Mutating a minibinder against a DUF3024 protein

Our target is a DUF3024 domain-containing protein from the bacterium Ferrovum myxofaciens. Here is its sequence, which may cover just one domain: MERYPHPNEVDFKRIQKKLSERCRYRYVSPEVHSIPGGYEVRSPCCSRNIDKTGGTIDIARIEFNRESGTWQLYRKDHSHGTWCLESEFETLPLLLTVLNQDKHRKFWP

The site lies near the target's N terminus, where a loop leads into a helix of charged and hydrophobic residues, with a tryptophan on a nearby strand.

We begin with this helical minibinder of 69 residues: NEEKLKKLEERIKILFKYFVNRAKSPEEVEEIAEILLEERKKKYPEFYEAFKKLLEELYEEFLKEKANQ

The two are predicted to dock like this:
Amino acid sequence: MERYPHPNEVDFKRIQKKLSERCRYRYVSPEVHSIPGGYEVRSPCCSRNIDKTGGTIDIARIEFNRESGTWQLYRKDHSHGTWCLESEFETLPLLLTVLNQDKHRKFWP
Amino acid sequence: NEEKLKKLEERIKILFKYFVNRAKSPEEVEEIAEILLEERKKKYPEFYEAFKKLLEELYEEFLKEKANQ
């Protein structure tokens, strides 16, 4: 039985590629980072109200739950410095579509 | 060299099989194949055509097996 847990090169590149196609933040290049169990998305801070020093901010954490067979999308609660589970998806493409659209401005400032 | 190409092709087969077994749609399988090829193009451009041919064959085999289910 092949063992490709998270993080892995295929899912890392799927995330990186899909997020790089995002047109809403035309001057922002999001960063994807491997973490134990998944991936974290960070962005150079473009928000006028979040980081005046111009550092990177945490946007999302993406994990796969092997028990449920679902992808978990976390958002960063910047006020408390905590990760909050926002939603679960059966597929990574669906998760990335929702993250990119961000209809309710929960992830990207 | 030929030995390096054989090793790299075997690794592609192993990775493809793993992600195909996890995939939930043929569209996802196609995306996986494209990623594997793109990554190998960057690292081993001299073997690109061989990798492309291999991955096309693996995807066609997947489609044939899916059609028989």

Every structure and binding effect here is computed, not measured. Each variant is built on the best design so far, the working design, and replaces it only if predicted to do better. Mutations are always in the binder.

We start with Y18F in helix 1 and E31L in helix 2. The starting design has no reliable placement on the target, so neither original residue has contacts we can name. By the model's reckoning, this variant is a weaker binder than the working design, and we drop it. It loses a hydroxyl and a negative charge, but it too cannot be placed, so the cause is unclear.

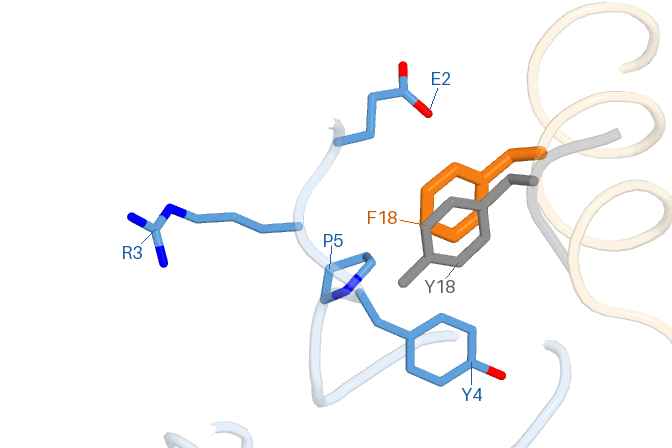
Y18F near target E2, R3, Y4 and P5, with the old side chain gray, the new one orange and target residues blue. In every panel, a dashed line is a polar contact in that particular model; the text counts only contacts that most of the models share.

Next, F19Q trades an aromatic ring in helix 1, with no known partner, for a polar amide. The variant's predicted engagement with the target remains about steady. There is still no dependable pose to interpret, and we stay with the starting design.

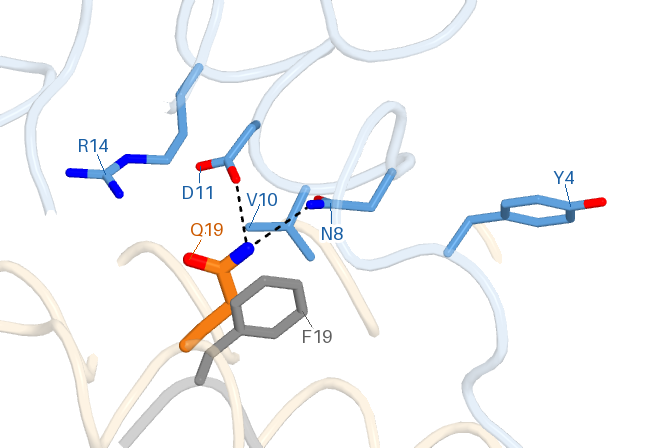
F19Q with target Y4, N8, V10, D11 and R14.

E28L replaces an acidic residue in helix 2, its contacts likewise undefined, with a hydrophobic one. What happens to computed binding is that it goes down, so E28 stays. The charge may be useful, though neither design gives a structure firm enough to show how.

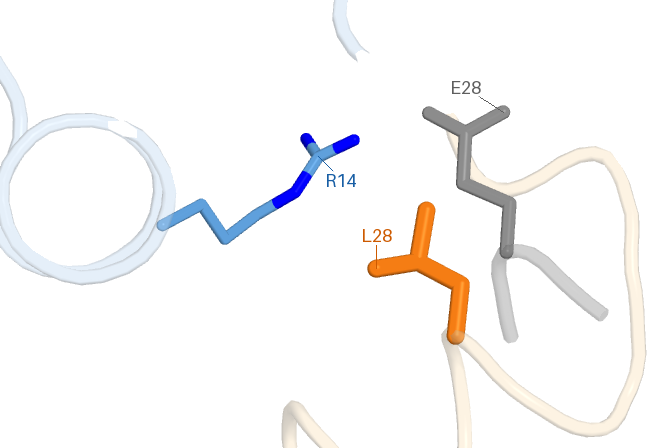
E28L with target R14.

Further along helix 2, E38H and E39R replace neighboring glutamates that have no assigned partners. The model makes this variant the weaker binder, and we set it aside. It remains unplaced, so contacts cannot tell us whether the shift toward positive charge is responsible.

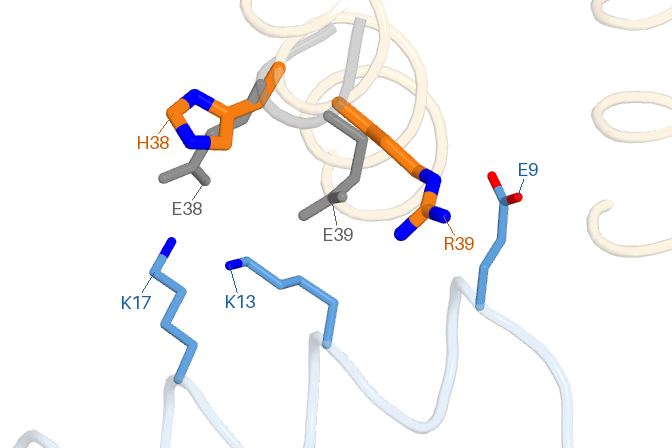
E38H and E39R with target E9, K13 and K17.

Back in helix 1, I14F swaps a branched aliphatic residue, also without defined contacts, for an aromatic one. Predicted engagement intensifies greatly, and this becomes the working design. The binder now takes a well-defined position, with F14 lying against target R3, Y4 and P5. The broad, flat ring probably gives that loop a surface to rest on that isoleucine cannot supply.

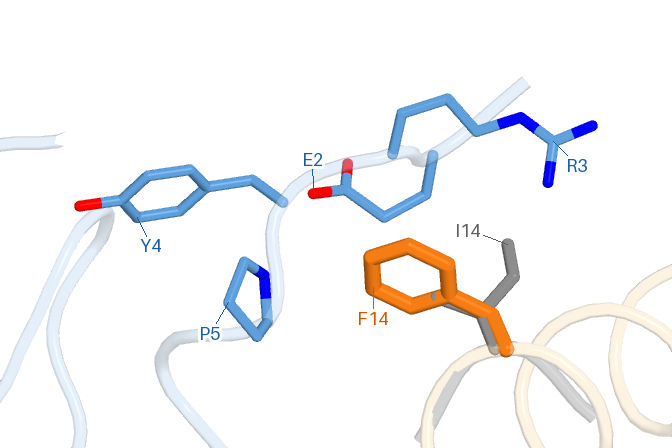
I14F with target E2, R3, Y4 and P5.

E30K reverses a charge in helix 2, where E30 makes no lasting contact with the target. Modelled binding goes down sharply, and we keep E30. The pose becomes uncertain again, and no lost contact explains it. One possibility is that added positive charge is unwelcome on a helix facing the target's K13 and R14.

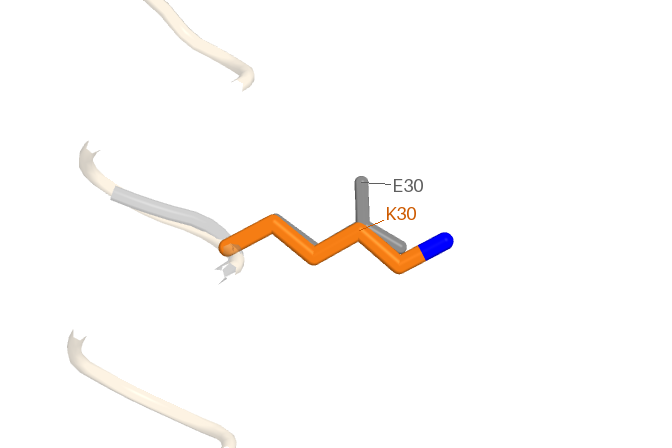
E30K, with no target residue close enough to be drawn.

Now consider R11V with F19M. Binder R11 hydrogen-bonds to the backbone of target Y4 and P7, while F19 rests against target N8, V10 and D11. By the model's reckoning this is a far weaker binder, and we discard it. No clear pose survives. Valine's side chain cannot donate arginine's hydrogen bonds, which is a plausible cause, but the methionine may contribute too.

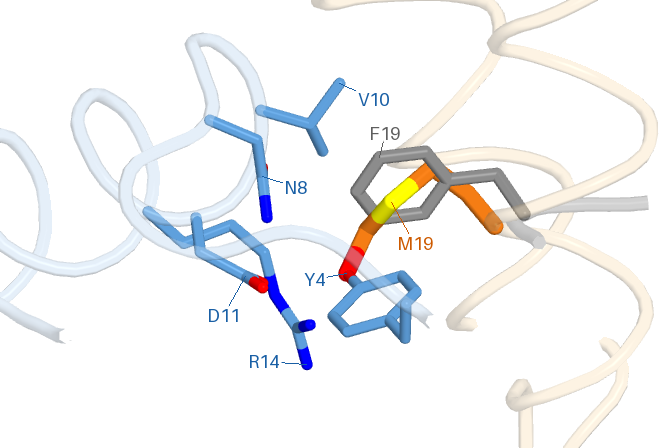
F19M with target Y4, N8, V10, D11 and R14.

Then comes F19Q with K43N. Again F19 starts against target N8, V10 and D11, while K43 in helix 2 has no regular partner on the target. Engagement likely intensifies, according to the prediction, and both mutations join the working design.

Q19 still touches target V10 and now hydrogen-bonds to N8, D11 and R14. Binder R22 gains a salt bridge to target D11, though it also nears the like-charged R14. Binder L36 picks up target E9, while binder E39 loses its packing and salt bridge with target K13. An amide, which both donates and accepts hydrogen bonds, seems to suit this polar patch. F19Q made little difference earlier, perhaps because it needs F14 to seat the binder, but we cannot separate its effect here from that of K43N.

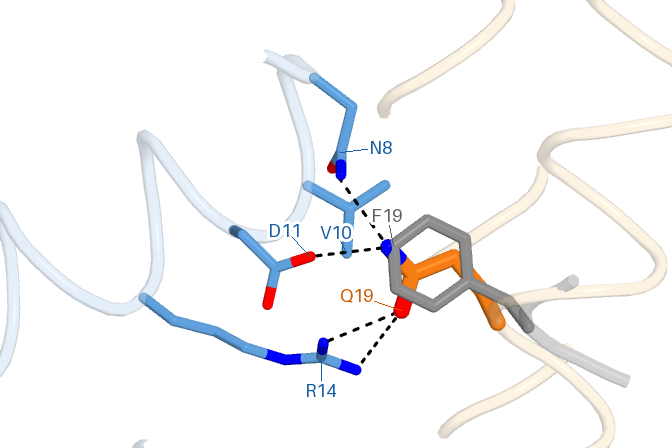
F19Q with target N8, V10, D11 and R14.

I32K and R40E both alter helix 2, where I32 sits against target V10 and R40 forms a salt bridge with target E9. What happens to predicted binding is that it falls steeply, so neither is kept. The variant cannot be reliably positioned. A charge beside hydrophobic V10 and an acid facing acidic E9 could each be to blame.

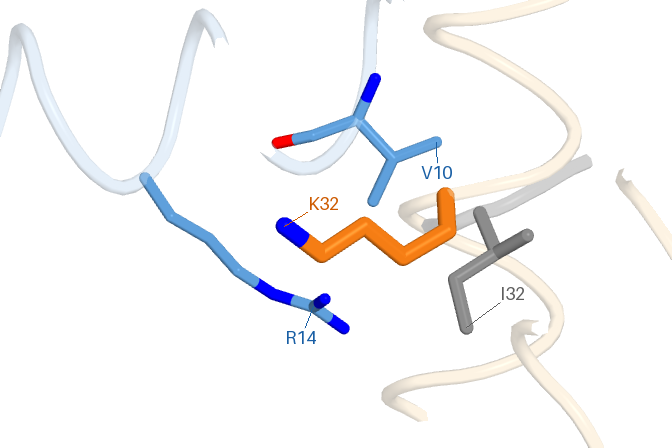
I32K with target V10 and R14.

L36R with R40Q moves the arginine one helical turn earlier. Beforehand, L36 leans on target E9 and V10, and R40 pairs with that same E9. The model rates this a much weaker binder than the working design, and we leave it behind. No convincing complex emerges. Glutamine cannot make the salt bridge, and arginine may fit poorly in leucine's place.

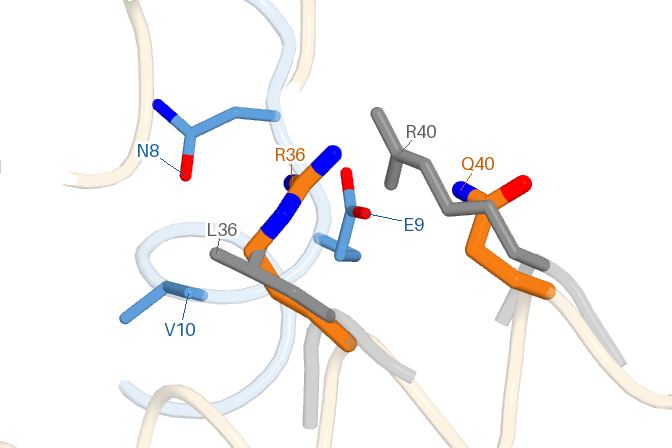
L36R and R40Q with target N8, E9 and V10.

In helix 1, F14V shrinks one aromatic residue while Y18W enlarges another. F14 covers target R3, Y4 and P5, and Y18 lies against target P5 and H6, hydrogen-bonding to the histidine. Computed engagement fades dramatically, and both original residues stay. The binder loses its defined position. Valine may be too small to cover the loop, echoing the original isoleucine, and tryptophan may not reproduce tyrosine's fit.

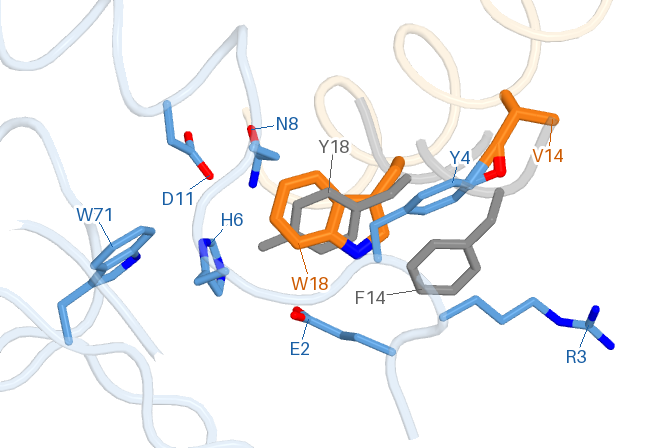
F14V and Y18W with target E2, R3, Y4, H6, N8, D11 and W71.

F47Y adds a hydroxyl in a binder loop, and E61Q removes a charge in helix 3. Neither original residue consistently touches the target. Predicted binding goes up, and we carry both forward. The new residues make no steady contact either, although binder R11 now also packs against target Y4. The contacts do not really explain the gain, which may be an indirect effect of either mutation on shape or charge.

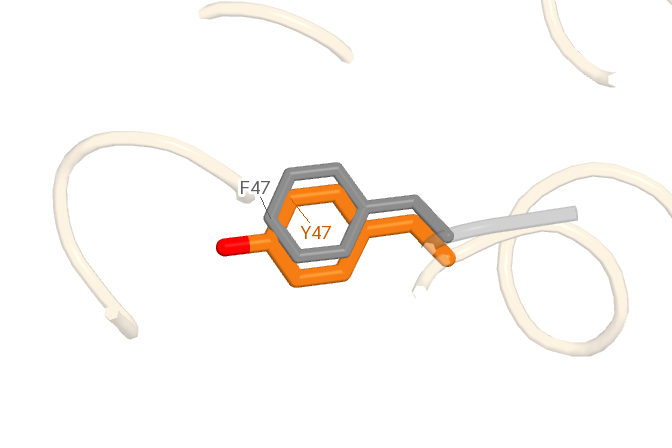
F47Y, with no target residue near enough to be drawn.

Next we take Y18L with I35V. Y18 holds target P5 and H6, and I35 in helix 2 nestles against target E9, V10 and K13. By the model's reckoning the variant binds far more weakly, so it is dropped. Its placement is uncertain. Both side chains are smaller, and leucine has no hydroxyl to offer H6, so the fit may loosen along either helix.

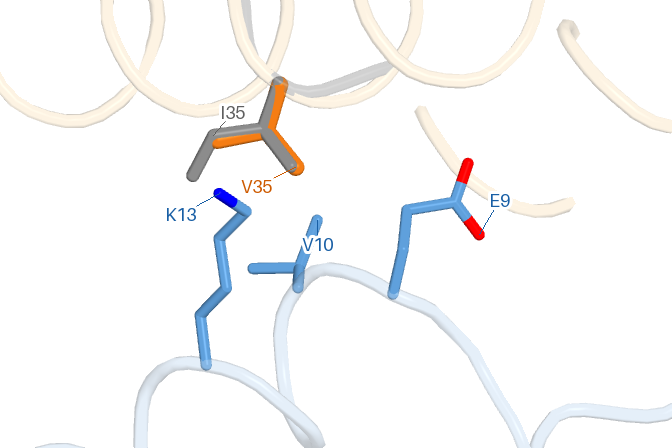
I35V with target E9, V10 and K13.

I32E and R40T revisit the isoleucine on target V10 and the arginine paired with target E9. Engagement is expected to fade severely, and the working design stands. The model finds no settled pose. Position 32 has now fared badly with either charge, suggesting a need for hydrophobic packing, but R40 was replaced both times, and its loss could also account for the results.

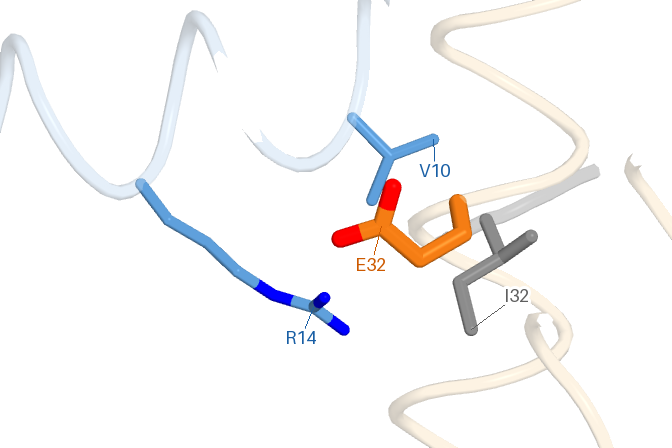
I32E with target V10 and R14.

Q19N shortens a side chain by one methylene. The glutamine hydrogen-bonds to target N8, D11 and R14 and touches V10. What happens to modelled binding is that it drops a long way, so we keep Q19. N19 still meets V10, but the hydrogen bonds vanish, and binder L36 loses contact with target E9. Since the amide group is the same, reach is the likely explanation.

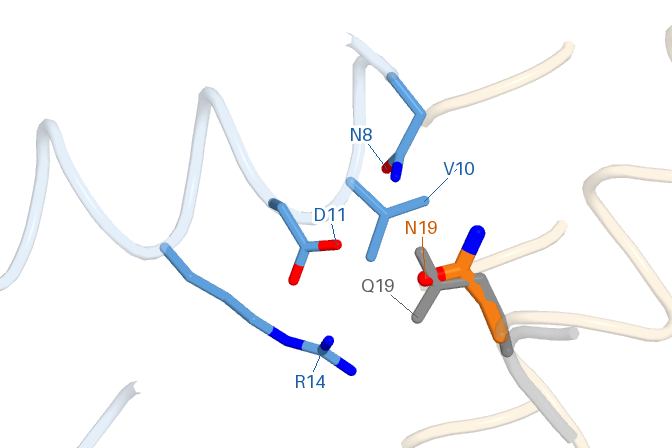
Q19N with target N8, V10, D11 and R14.

F14Y with Q19H changes both the ring on target R3, Y4 and P5 and the glutamine contacting target N8, V10, D11 and R14. The model judges this a weaker binder, and we pass it over. Y14 keeps the same loop contacts. H19 touches V10 and hydrogen-bonds to N8, but no longer to D11 or R14. Those missing bonds are a plausible cause, though we cannot exclude a cost from the new hydroxyl.

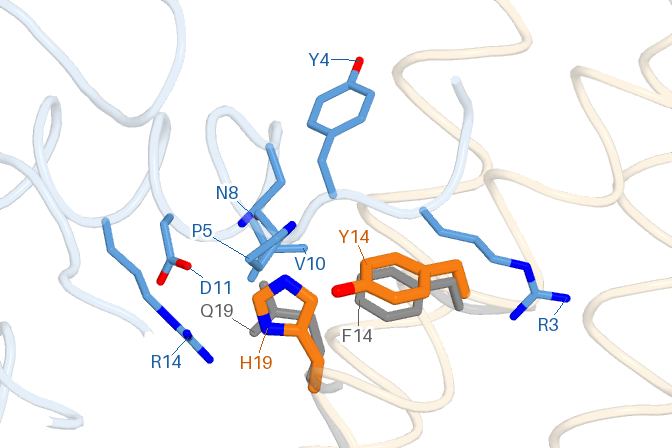
F14Y and Q19H with target R3, Y4, P5, N8, V10, D11 and R14.

Y18F, now alone, removes the hydroxyl from the tyrosine that rests on target P5 and H6 and hydrogen-bonds to H6. Predicted engagement fades sharply, and Y18 stays. Although the ring remains, the binder can no longer be placed with confidence, which suggests that the hydrogen bond helps fix its position.

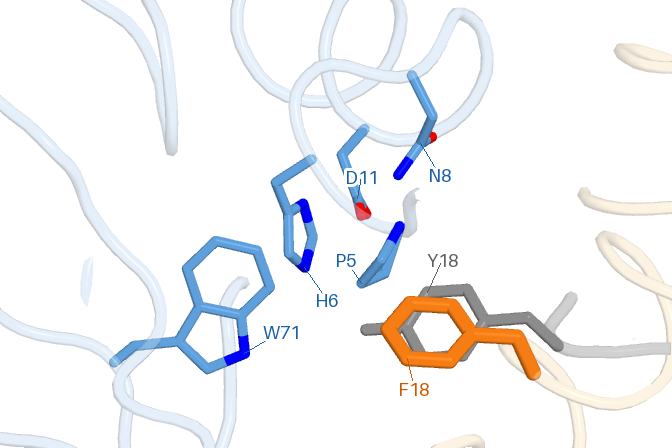
Y18F with target P5, H6, N8, D11 and W71.

The best design overall carries I14F, F19Q, K43N, F47Y and E61Q. It has a confidently modelled interface and is predicted to bind far better than the start. Here is its sequence: NEEKLKKLEERIKFLFKYQVNRAKSPEEVEEIAEILLEERKKNYPEYYEAFKKLLEELYEQFLKEKANQ

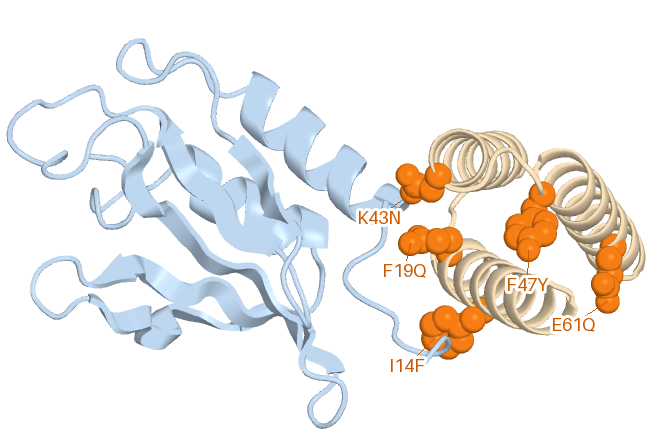
The whole final complex, with the target pale blue, the binder pale orange and side chains that differ from the start as orange spheres.

So what does this target want? Along binder helix 1, the predictions favor an aromatic ring at 14, with phenylalanine the best supported, against target R3, Y4 and P5. They favor tyrosine at 18, hydroxyl included, for target H6, and glutamine at 19, long enough to reach target N8, D11 and R14. Arginine at 11 bonds to the target loop's backbone, and arginine at 22 pairs with target D11, though neither is tested alone.

Along helix 2, where the evidence comes mostly from paired mutations, the predictions favor sizeable hydrophobic residues at 32, 35 and 36 around target V10. Complementary charges flank them, with binder E28 meeting target R14 and binder R40 meeting target E9. The changes they disfavor are shortening the contact residues, stripping their hydrogen-bonding groups, putting charge into the hydrophobic patch and replacing glutamate with lysine at 30, even though that position has no steady contact with the target.